The target is the Holliday junction resolvase RuvX from Eubacterium: MKIMSIDYGDVRTGIAISDIRGILASPLCVIKESYQPKLVDKIIELINENKIEKIVIGLPRNMDGSYGYRCDDCRSLGQAISEKINIDIEFEDERLTTVMAHNILSDNNVRGAKRKQTVDAVSAVMILQSYLDKNR

The starting nanobody, numbered sequentially along its chain: QVQLVESGGGLVQAGGSLRLSCAASGITSSISFMGWYRQAPGKERELVAGIITIVGRTYYADSVKGRFTISRDNAKNTVYLQMNSLKPEDTAVYYCAATLYGDPDKYYWGQGTQVTVSS

In silico complex, binder last:
């Protein structure tokens, strides 16, 4: 089962996909788009191109378990996608993933322009890999 | 051109240990995954252990948890598989595998190294 994760952001949205066995998450791309209807159209193109069967959208949660201010936006993104394509959509906790992504990249010697692109996608990979690990 | 070179395979008695290494060269973008697959005669190639390098997470197949340890030397683009408490069912050709950022369906493979565990 090929699964896509979405780390929805105001300007940049990170996309990761699983392998066909649903074991490993890999970064796919970053979509630079602030207008949700256009973002949804781009996501649907990627779903069709990569034959995705399920979507996991990250939900920003605080360390105390409360939901962050973007949770309504993430649910709205999920609703907008479901209105245009029949696909399973789940939500996954993504606490502090940006800070952790920077720490992980420093530990793995990723630098420069590739670091910026890779940081934006790492949160999506972390969301998806956490989901895959829990459901295997 | 991306090339993966394995070493460290061989013949060992059950209960013994081996250490595999895989060096990557010709890398043109960030490595997103490096790891080890194995294929025994008459069986499907299976993922044994791997590192999702951009997040630093490790994966182990259930059959090898607690016995095998994967590690990475980022400076050398090299991964190691320490295989302890080897069993006859670990006998297989072990393949190093890697993927790059942005092309997750394109796997790069080494030539494979034989591991044989005698009872």
């Amino acid at each position: 089962m090929k699964i896509m994760s979405i780390d929805y952001g105001d300007v940049r949205t990170g996309i990761a996909i699983s392998d066909i066995r649903g074991i490993l998450a890999s970064p796919l791309c970053v979509i630079k788009e602030s207008y949700q209807p256009k973002l949804v159209d781009k996501i649907i193109e990627l779903i069709n191109e990569n034959k995705i069967e399920k979507i996991v959208i990250g939900l920003p949660r605080n360390m105390d378990g409360s939901y962050g201010y973007r949770c309504d936006d993430c649910r709205s993104l999920g609703q907008a996608i479901s209105e245009k394509i029949n696909i399973d959509i789940e939500f996954e906790d993504e606490r502090l993933t940006t800070v952790m992504a920077h720490n992980i990249l420093s530990d793995n010697n990723v630098r420069g322009a590739k670091r910026k692109q890779t940081v934006d996608a790492v949160s999506a990979v972390m969301i998806l890999q956490s989901y895959l690990d829990k459901n295997r | 051109q991306v090339q993966l070179v394995e070493s460290g395979g061989g013949l060992v008695q059950a209960g013994g240990s081996l250490r595999l290494s895989c060096a990557a060269s010709g890398i043109t973008s960030s490595i997103s995954f490096m790891g080890w697959y194995r294929q025994a005669p008459g069986k499907e190639r299976e993922l044994v252990a791997g590192i999702i390098t951009i997040v630093g997470r490790t994966y182990y197949a259930d059959s090898v948890k607690g016995r095998f340890t994967i590690s990475r030397d980022n400076a050398k683009n090299t991964v190691y598989l320490q295989m302890n408490s080897l069993k006859p069912e670990d006998t297989a050709v072990y393949y190093c595998a890697a993927t790059l950022y942005g092309d997750p369906d394109k796997y790069y493979w080494g030539q494979g190294t034989q591991v044989t565990v005698s009872s």

All structures and binding effects here are computed predictions that experiments would need to confirm.

Problem: The binder's G102, in CDR3, forms a backbone-to-backbone hydrogen bond with target P27. What does G102->Q do?

Solution: The swap is predicted to be very harmful, leaving no reliable binding pose. A side chain probably hinders the close approach of the two backbones. The starting design stays the parent, the best design so far.

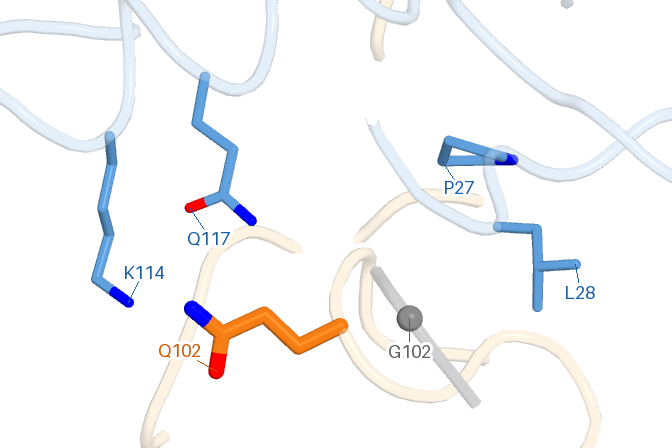
G102->Q on the parent's pose near target P27 and L28, with the old side chain gray, the new orange and the target blue. The close-ups each come from a single predicted structure, whose polar contacts are dashed; some don't hold up in repeat predictions, and the text doesn't count them.

Problem: How does the binder fare with G56->Y, Y59->Q, G102->S and Y107->F? In CDR2, G56 grazes target I104 and N108, and Y59 rests against I23 and R136. In CDR3, G102 bonds to P27, while Y107 brushes D19 and L24.

Solution: The modelled interface deteriorates sharply, and the binder's placement becomes uncertain. No single swap can be blamed.

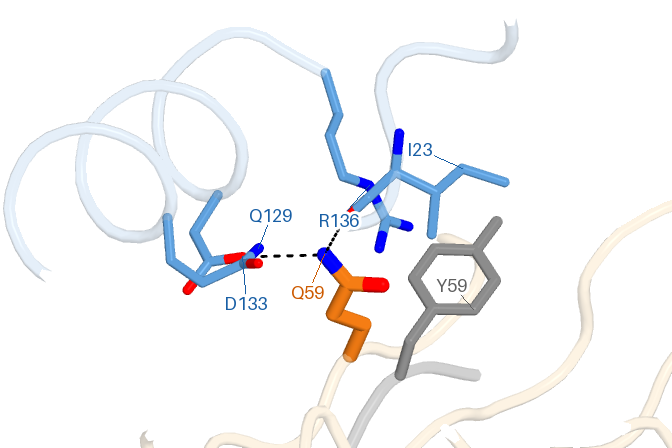
Y59->Q beside target I23, Q129, D133 and R136.

Problem: The binder's P104, in CDR3, nestles against target strand residues I17, S26 and L28. What about P104->Q?

Solution: This is predicted to be very harmful, with no dependable pose. Proline likely supplies both a compact nonpolar surface and a fixed bend that flexible glutamine lacks.

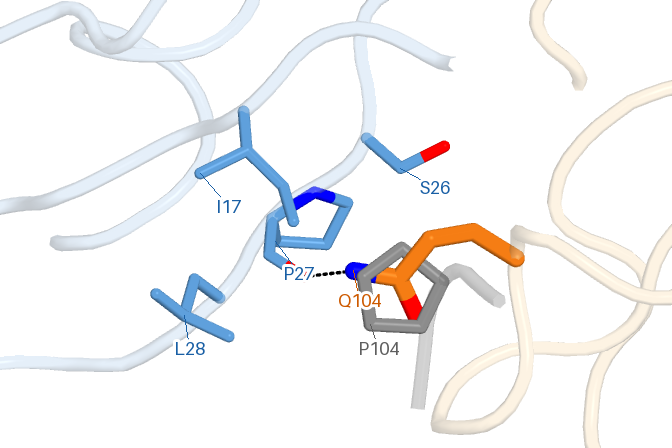
P104->Q beside target I17, S26, P27 and L28.

Problem: V55, in the binder's CDR2, touches target helix residues I104, V122, V125 and M126. What happens with V55->I?

Solution: The modelled interface improves, making this variant the parent. I55 gives up V122, keeps the others and reaches Q129. Its extra carbon probably fills this largely hydrophobic patch better.

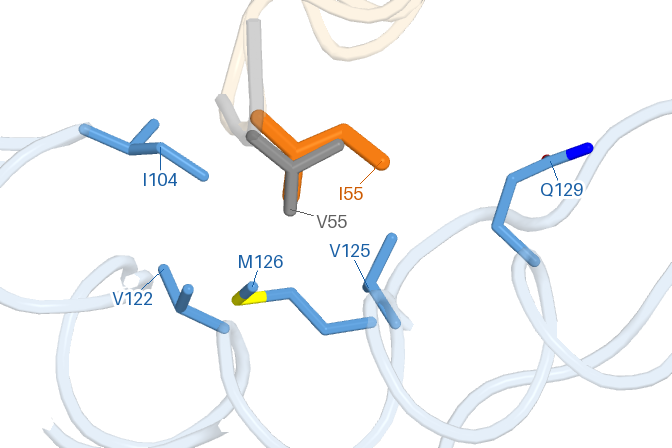
V55->I among target I104, V122, V125, M126 and Q129.

Problem: The binder's D105, in CDR3, forms a salt bridge with target K2. How does D105->S fare?

Solution: It is predicted to be harmful. Serine finds no lasting partner, G102 loses its bond to target P27, and binder K65 sits near the target's like-charged R136. The salt bridge may help anchor the whole loop.

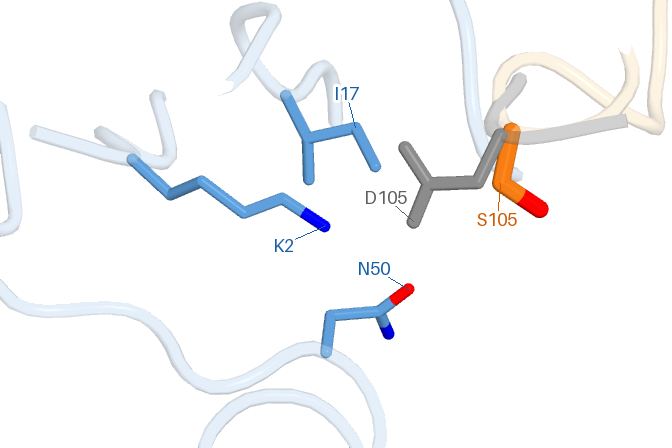
D105->S near target K2, I17 and N50.

Problem: The binder's G102 still bonds to the backbone of target P27. What does G102->S do alone?

Solution: The modelled interface deteriorates badly, and no trustworthy pose emerges. Even a small side chain seems to disturb this backbone pairing.

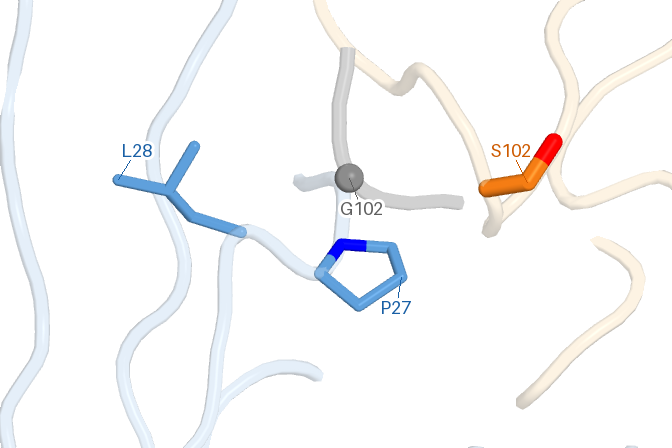
G102->S on the parent's pose, beside target P27 and L28.

Problem: The binder's Y101, in CDR3, contacts target P27, Q117 and A121 and hydrogen-bonds to the Q117 backbone. What follows from Y101->P?

Solution: The swap is predicted to be helpful, giving a new parent. P101 touches only P27, but the pose shifts. Binder Y37 now hydrogen-bonds to target R21, G102 bonds to S26, and P104 trades L28 for S18. Binder S32 and T53 lose their contacts with target P27 and N108, respectively. Proline may stiffen the loop in a shape that suits the strand.

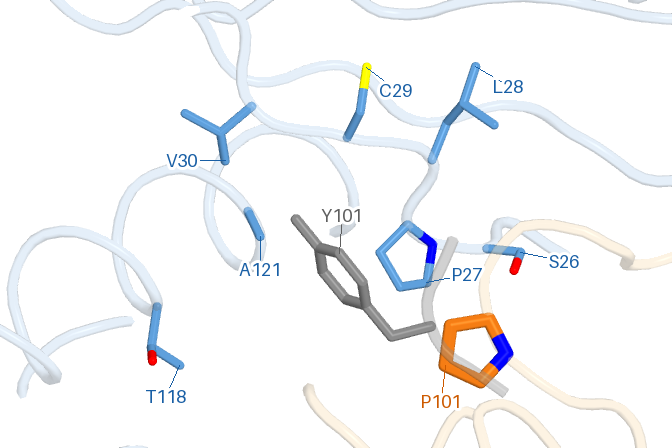
Y101->P near target S26, P27, L28, T118 and A121.

Problem: I52, in the binder's CDR2, lies against target L24 and Q129. What is the effect of I52->F?

Solution: The modelled interface deteriorates severely, with no convincing pose. The rigid ring is probably too bulky for this space.

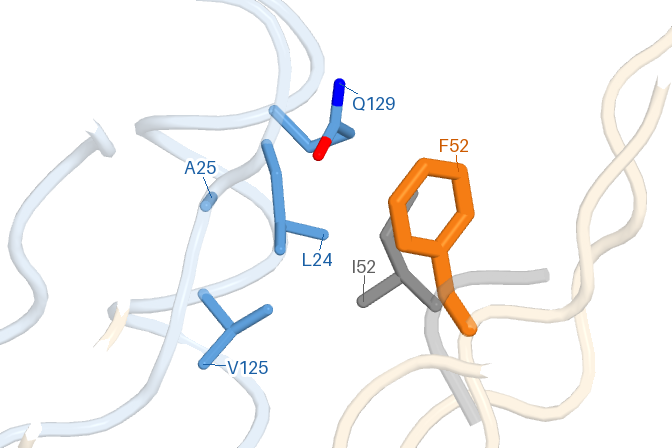
I52->F beside target L24, A25, V125 and Q129.

Problem: What if the binder takes I55->F, R57->K, P101->K and D103->L? I55 touches target V125, M126 and Q129, while R57, also in CDR2, touches Q129 and forms a salt bridge with D133. P101 meets P27, and D103 skims S26.

Solution: The combination is predicted to be very harmful. Without a reliable pose, contacts cannot identify the cause.

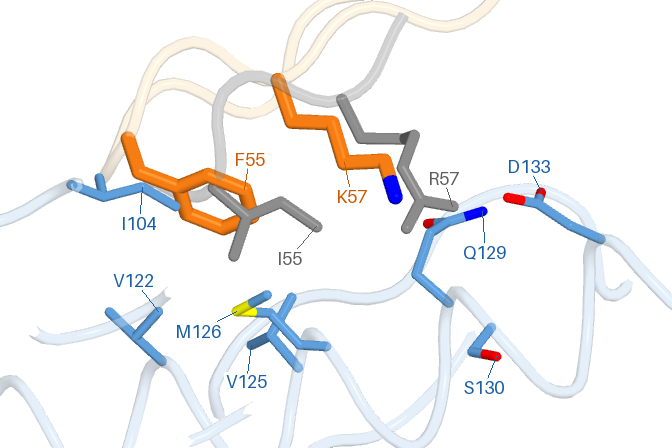
I55->F and R57->K near target V125, M126, Q129 and D133.

Problem: How do binder swaps S32->T, I55->Q, G102->L and Y107->W fare? S32, in CDR1, grazes target S26 and P27, both of which bond to G102. I55 sits on V125, M126 and Q129, and Y107 hydrogen-bonds to R21.

Solution: The modelled interface deteriorates steeply, leaving the pose in doubt. Losing the glycine is a plausible cause, though any of the swaps could contribute.

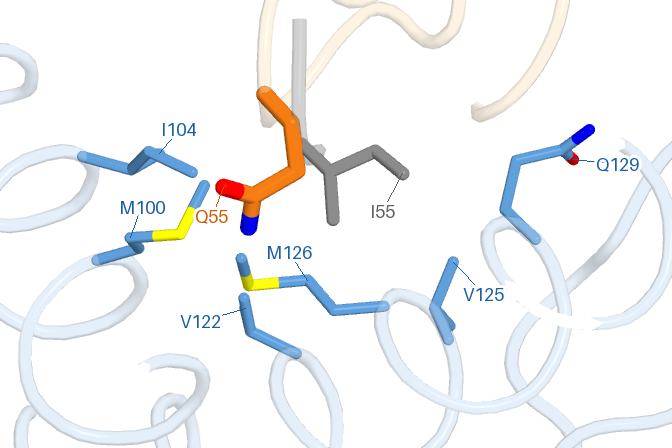
I55->Q on the parent's pose, near target I104, V125, M126 and Q129.

Problem: What comes of I54->L, R57->K, P101->Y and K106->N in the binder? I54, in CDR2, touches target P27, V122 and V125. R57 engages Q129 and D133, P101 meets P27, and K106, in CDR3, has no regular partner.

Solution: This variant is predicted to be harmful. L54 keeps only P27, while K57 and Y101 retain their predecessors' contacts and N106 stays free. Weaker helix packing or undoing the proline could be responsible.

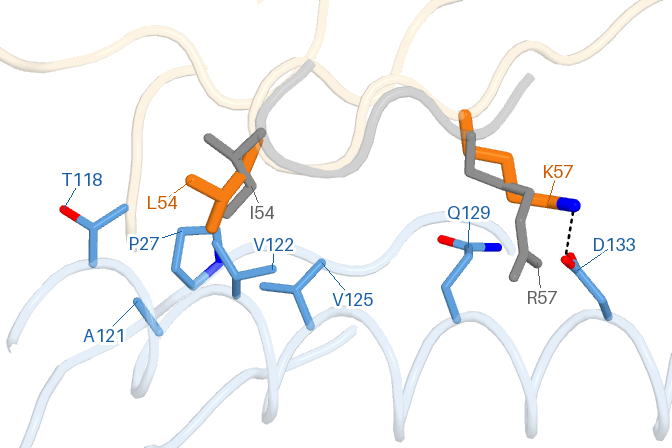
I54->L and R57->K near target P27, V122, V125 and D133.

Problem: The binder's F33, in CDR1, and I52 both touch target L24. I52 and R57 meet Q129, R57 pairs with D133, and Y59 contacts I23 and R136. What do F33->I, I52->Y, R57->L and Y59->W do?

Solution: Together they are predicted to be very harmful, with no credible pose. A ring at 52 and a lost salt bridge are both suspects, but neither is isolated here.

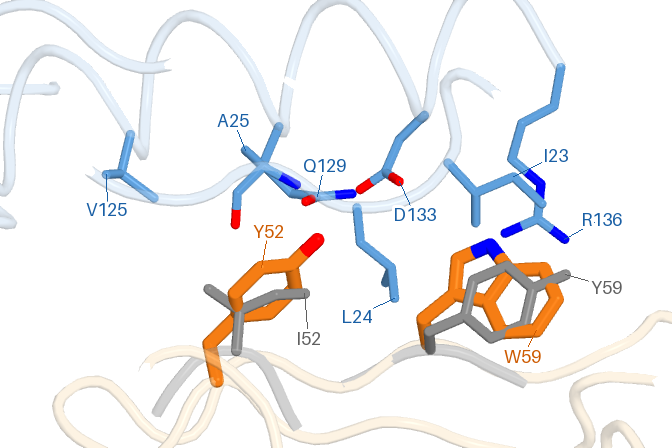
I52->Y and Y59->W on the parent's pose, near target I23, L24, Q129 and R136.

Problem: The binder's Y107 hydrogen-bonds to target loop residue R21. What does Y107->Q change?

Solution: The modelled interface deteriorates. Glutamine makes no persistent contact, and G102 loses its bond to target S26. Tyrosine's reach and rigidity probably matter alongside its polarity.

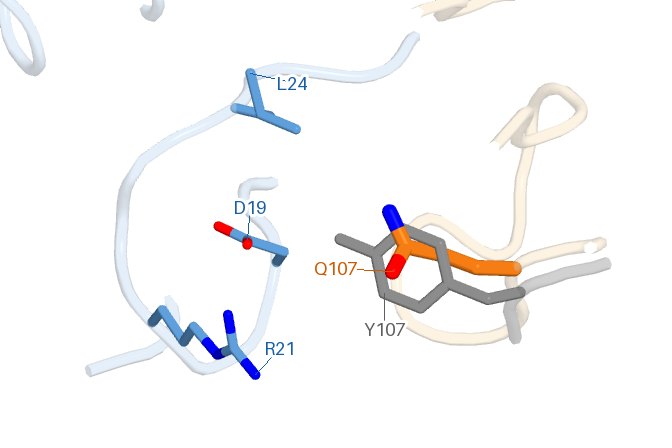
Y107->Q near target D19, R21 and L24.

Problem: What about I54->L, R57->K, T58->P and K106->N? The binder's I54 touches target P27, V122 and V125, and R57 engages Q129 and D133. Neither T58, in CDR2, nor K106 has a steady partner.

Solution: The set is predicted to be helpful and becomes the parent. L54 adds A121 to the old contacts, K57 keeps only the salt bridge, and P58 and N106 stay off the target. Three of these swaps fared worse alongside P101->Y, so keeping P101, adding P58 or both may make the difference, perhaps by shaping the loops.

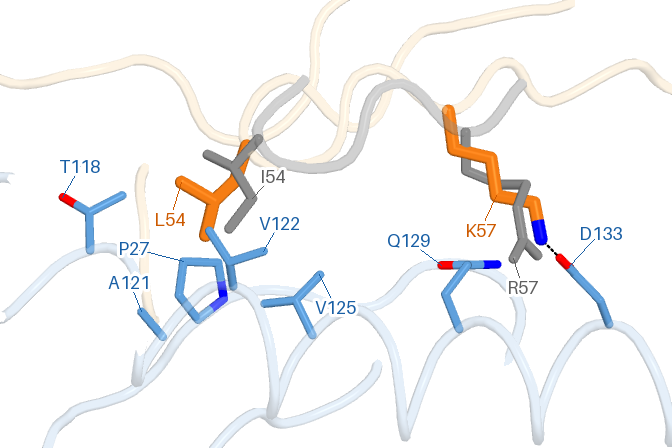
I54->L and R57->K near target P27, A121, V122, V125 and D133.

Problem: The binder's G102 backbone bonds to target S26 and P27. How does G102->F play out?

Solution: The modelled interface deteriorates and the pose shifts. F102 keeps the P27 bond and packs against target P27, L28, C29, Q117, T118 and A121, but loses the S26 bond. Binder E44 gains a salt bridge to target R21 as Y37 lets go of it, L54 leaves V125, and P104 trades S18 for L28. Accommodating the ring apparently costs more than its new contacts repay.

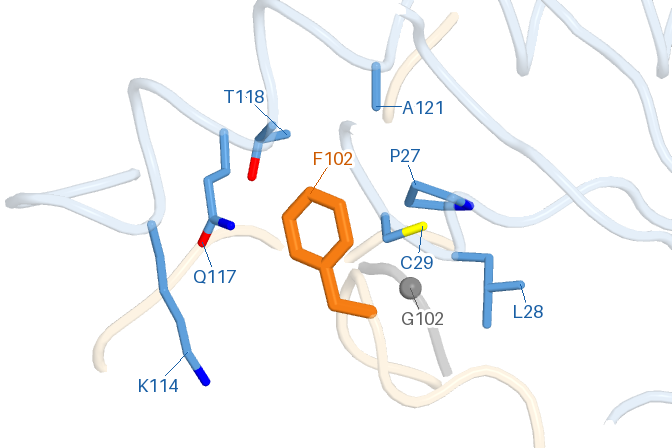
G102->F near target P27, L28, C29, Q117 and A121, with the old binder laid onto the new pose.

Problem: The binder's I55 touches target I104, V125, M126 and Q129. What does I55->V do in this parent?

Solution: The reversal is predicted to be harmful. Valine reaches only V125 and M126, and neighboring L54 loses V125, again suggesting that this patch needs isoleucine's extra length.

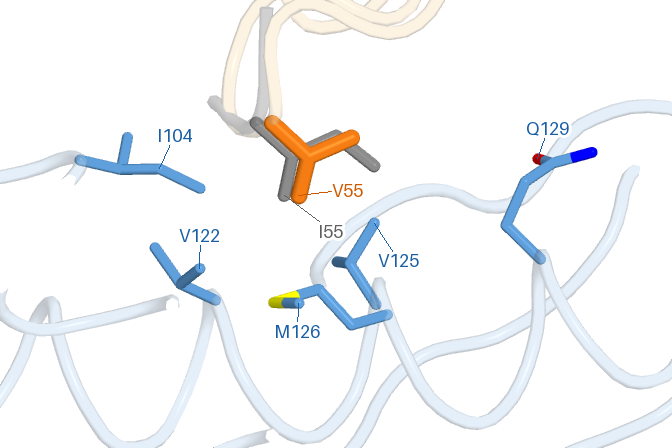
I55->V among target I104, V122, V125, M126 and Q129.

Problem: The binder's I52 still contacts target L24 and Q129. What happens with I52->L?

Solution: The swap is predicted to be harmless but no gain, so the parent stays. Leucine keeps both contacts, although binder I55 loses Q129. A similarly sized aliphatic side chain seems to fit where a ring does not.

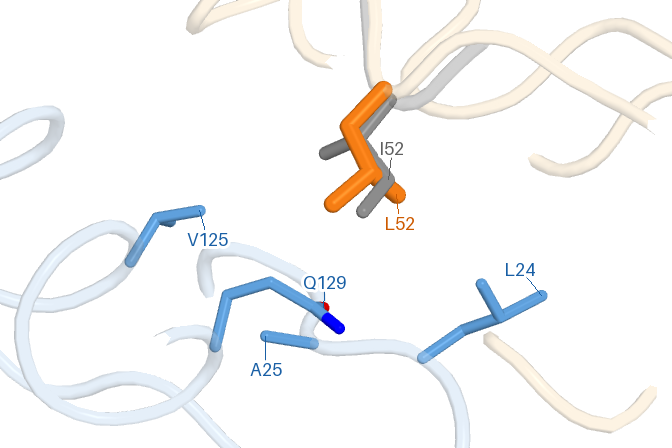
I52->L beside target L24, A25, V125 and Q129.

The best design carries I54->L, V55->I, R57->K, T58->P, Y101->P and K106->N. Its modelled interface is confident and greatly improved over the start: QVQLVESGGGLVQAGGSLRLSCAASGITSSISFMGWYRQAPGKERELVAGIITLIGKPYYADSVKGRFTISRDNAKNTVYLQMNSLKPEDTAVYYCAATLPGDPDNYYWGQGTQVTVSS

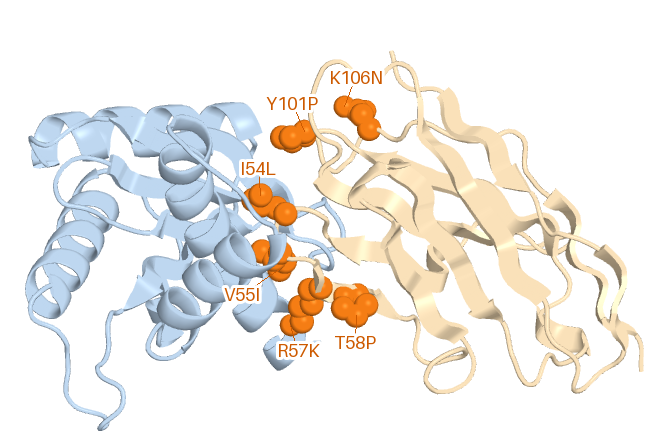
The final complex, with the target pale blue, the binder pale orange and changed side chains as orange spheres.

Against this target, the predictions favor a CDR3 that fits closely along the strand at S26 and P27, with binder G102 making backbone bonds between prolines at 101 and 104. They also favor aspartate at 105 for target K2 and tyrosine at 107 for target R21.

In CDR2, the preference is for aliphatic side chains: isoleucine or leucine at 52 against target L24, and isoleucine at 55 against the helical patch around V125 and M126. The best design also has L54 on that patch, a positive charge at 57 facing target D133, and aromatic F33 and Y59 on the target's I23 and L24 loop, though none of these is tested alone.

The predictions argue against a side chain at binder position 102, a ring at 52, a shorter residue at 55, glutamine at 104 or 107, and losing the negative charge at 105.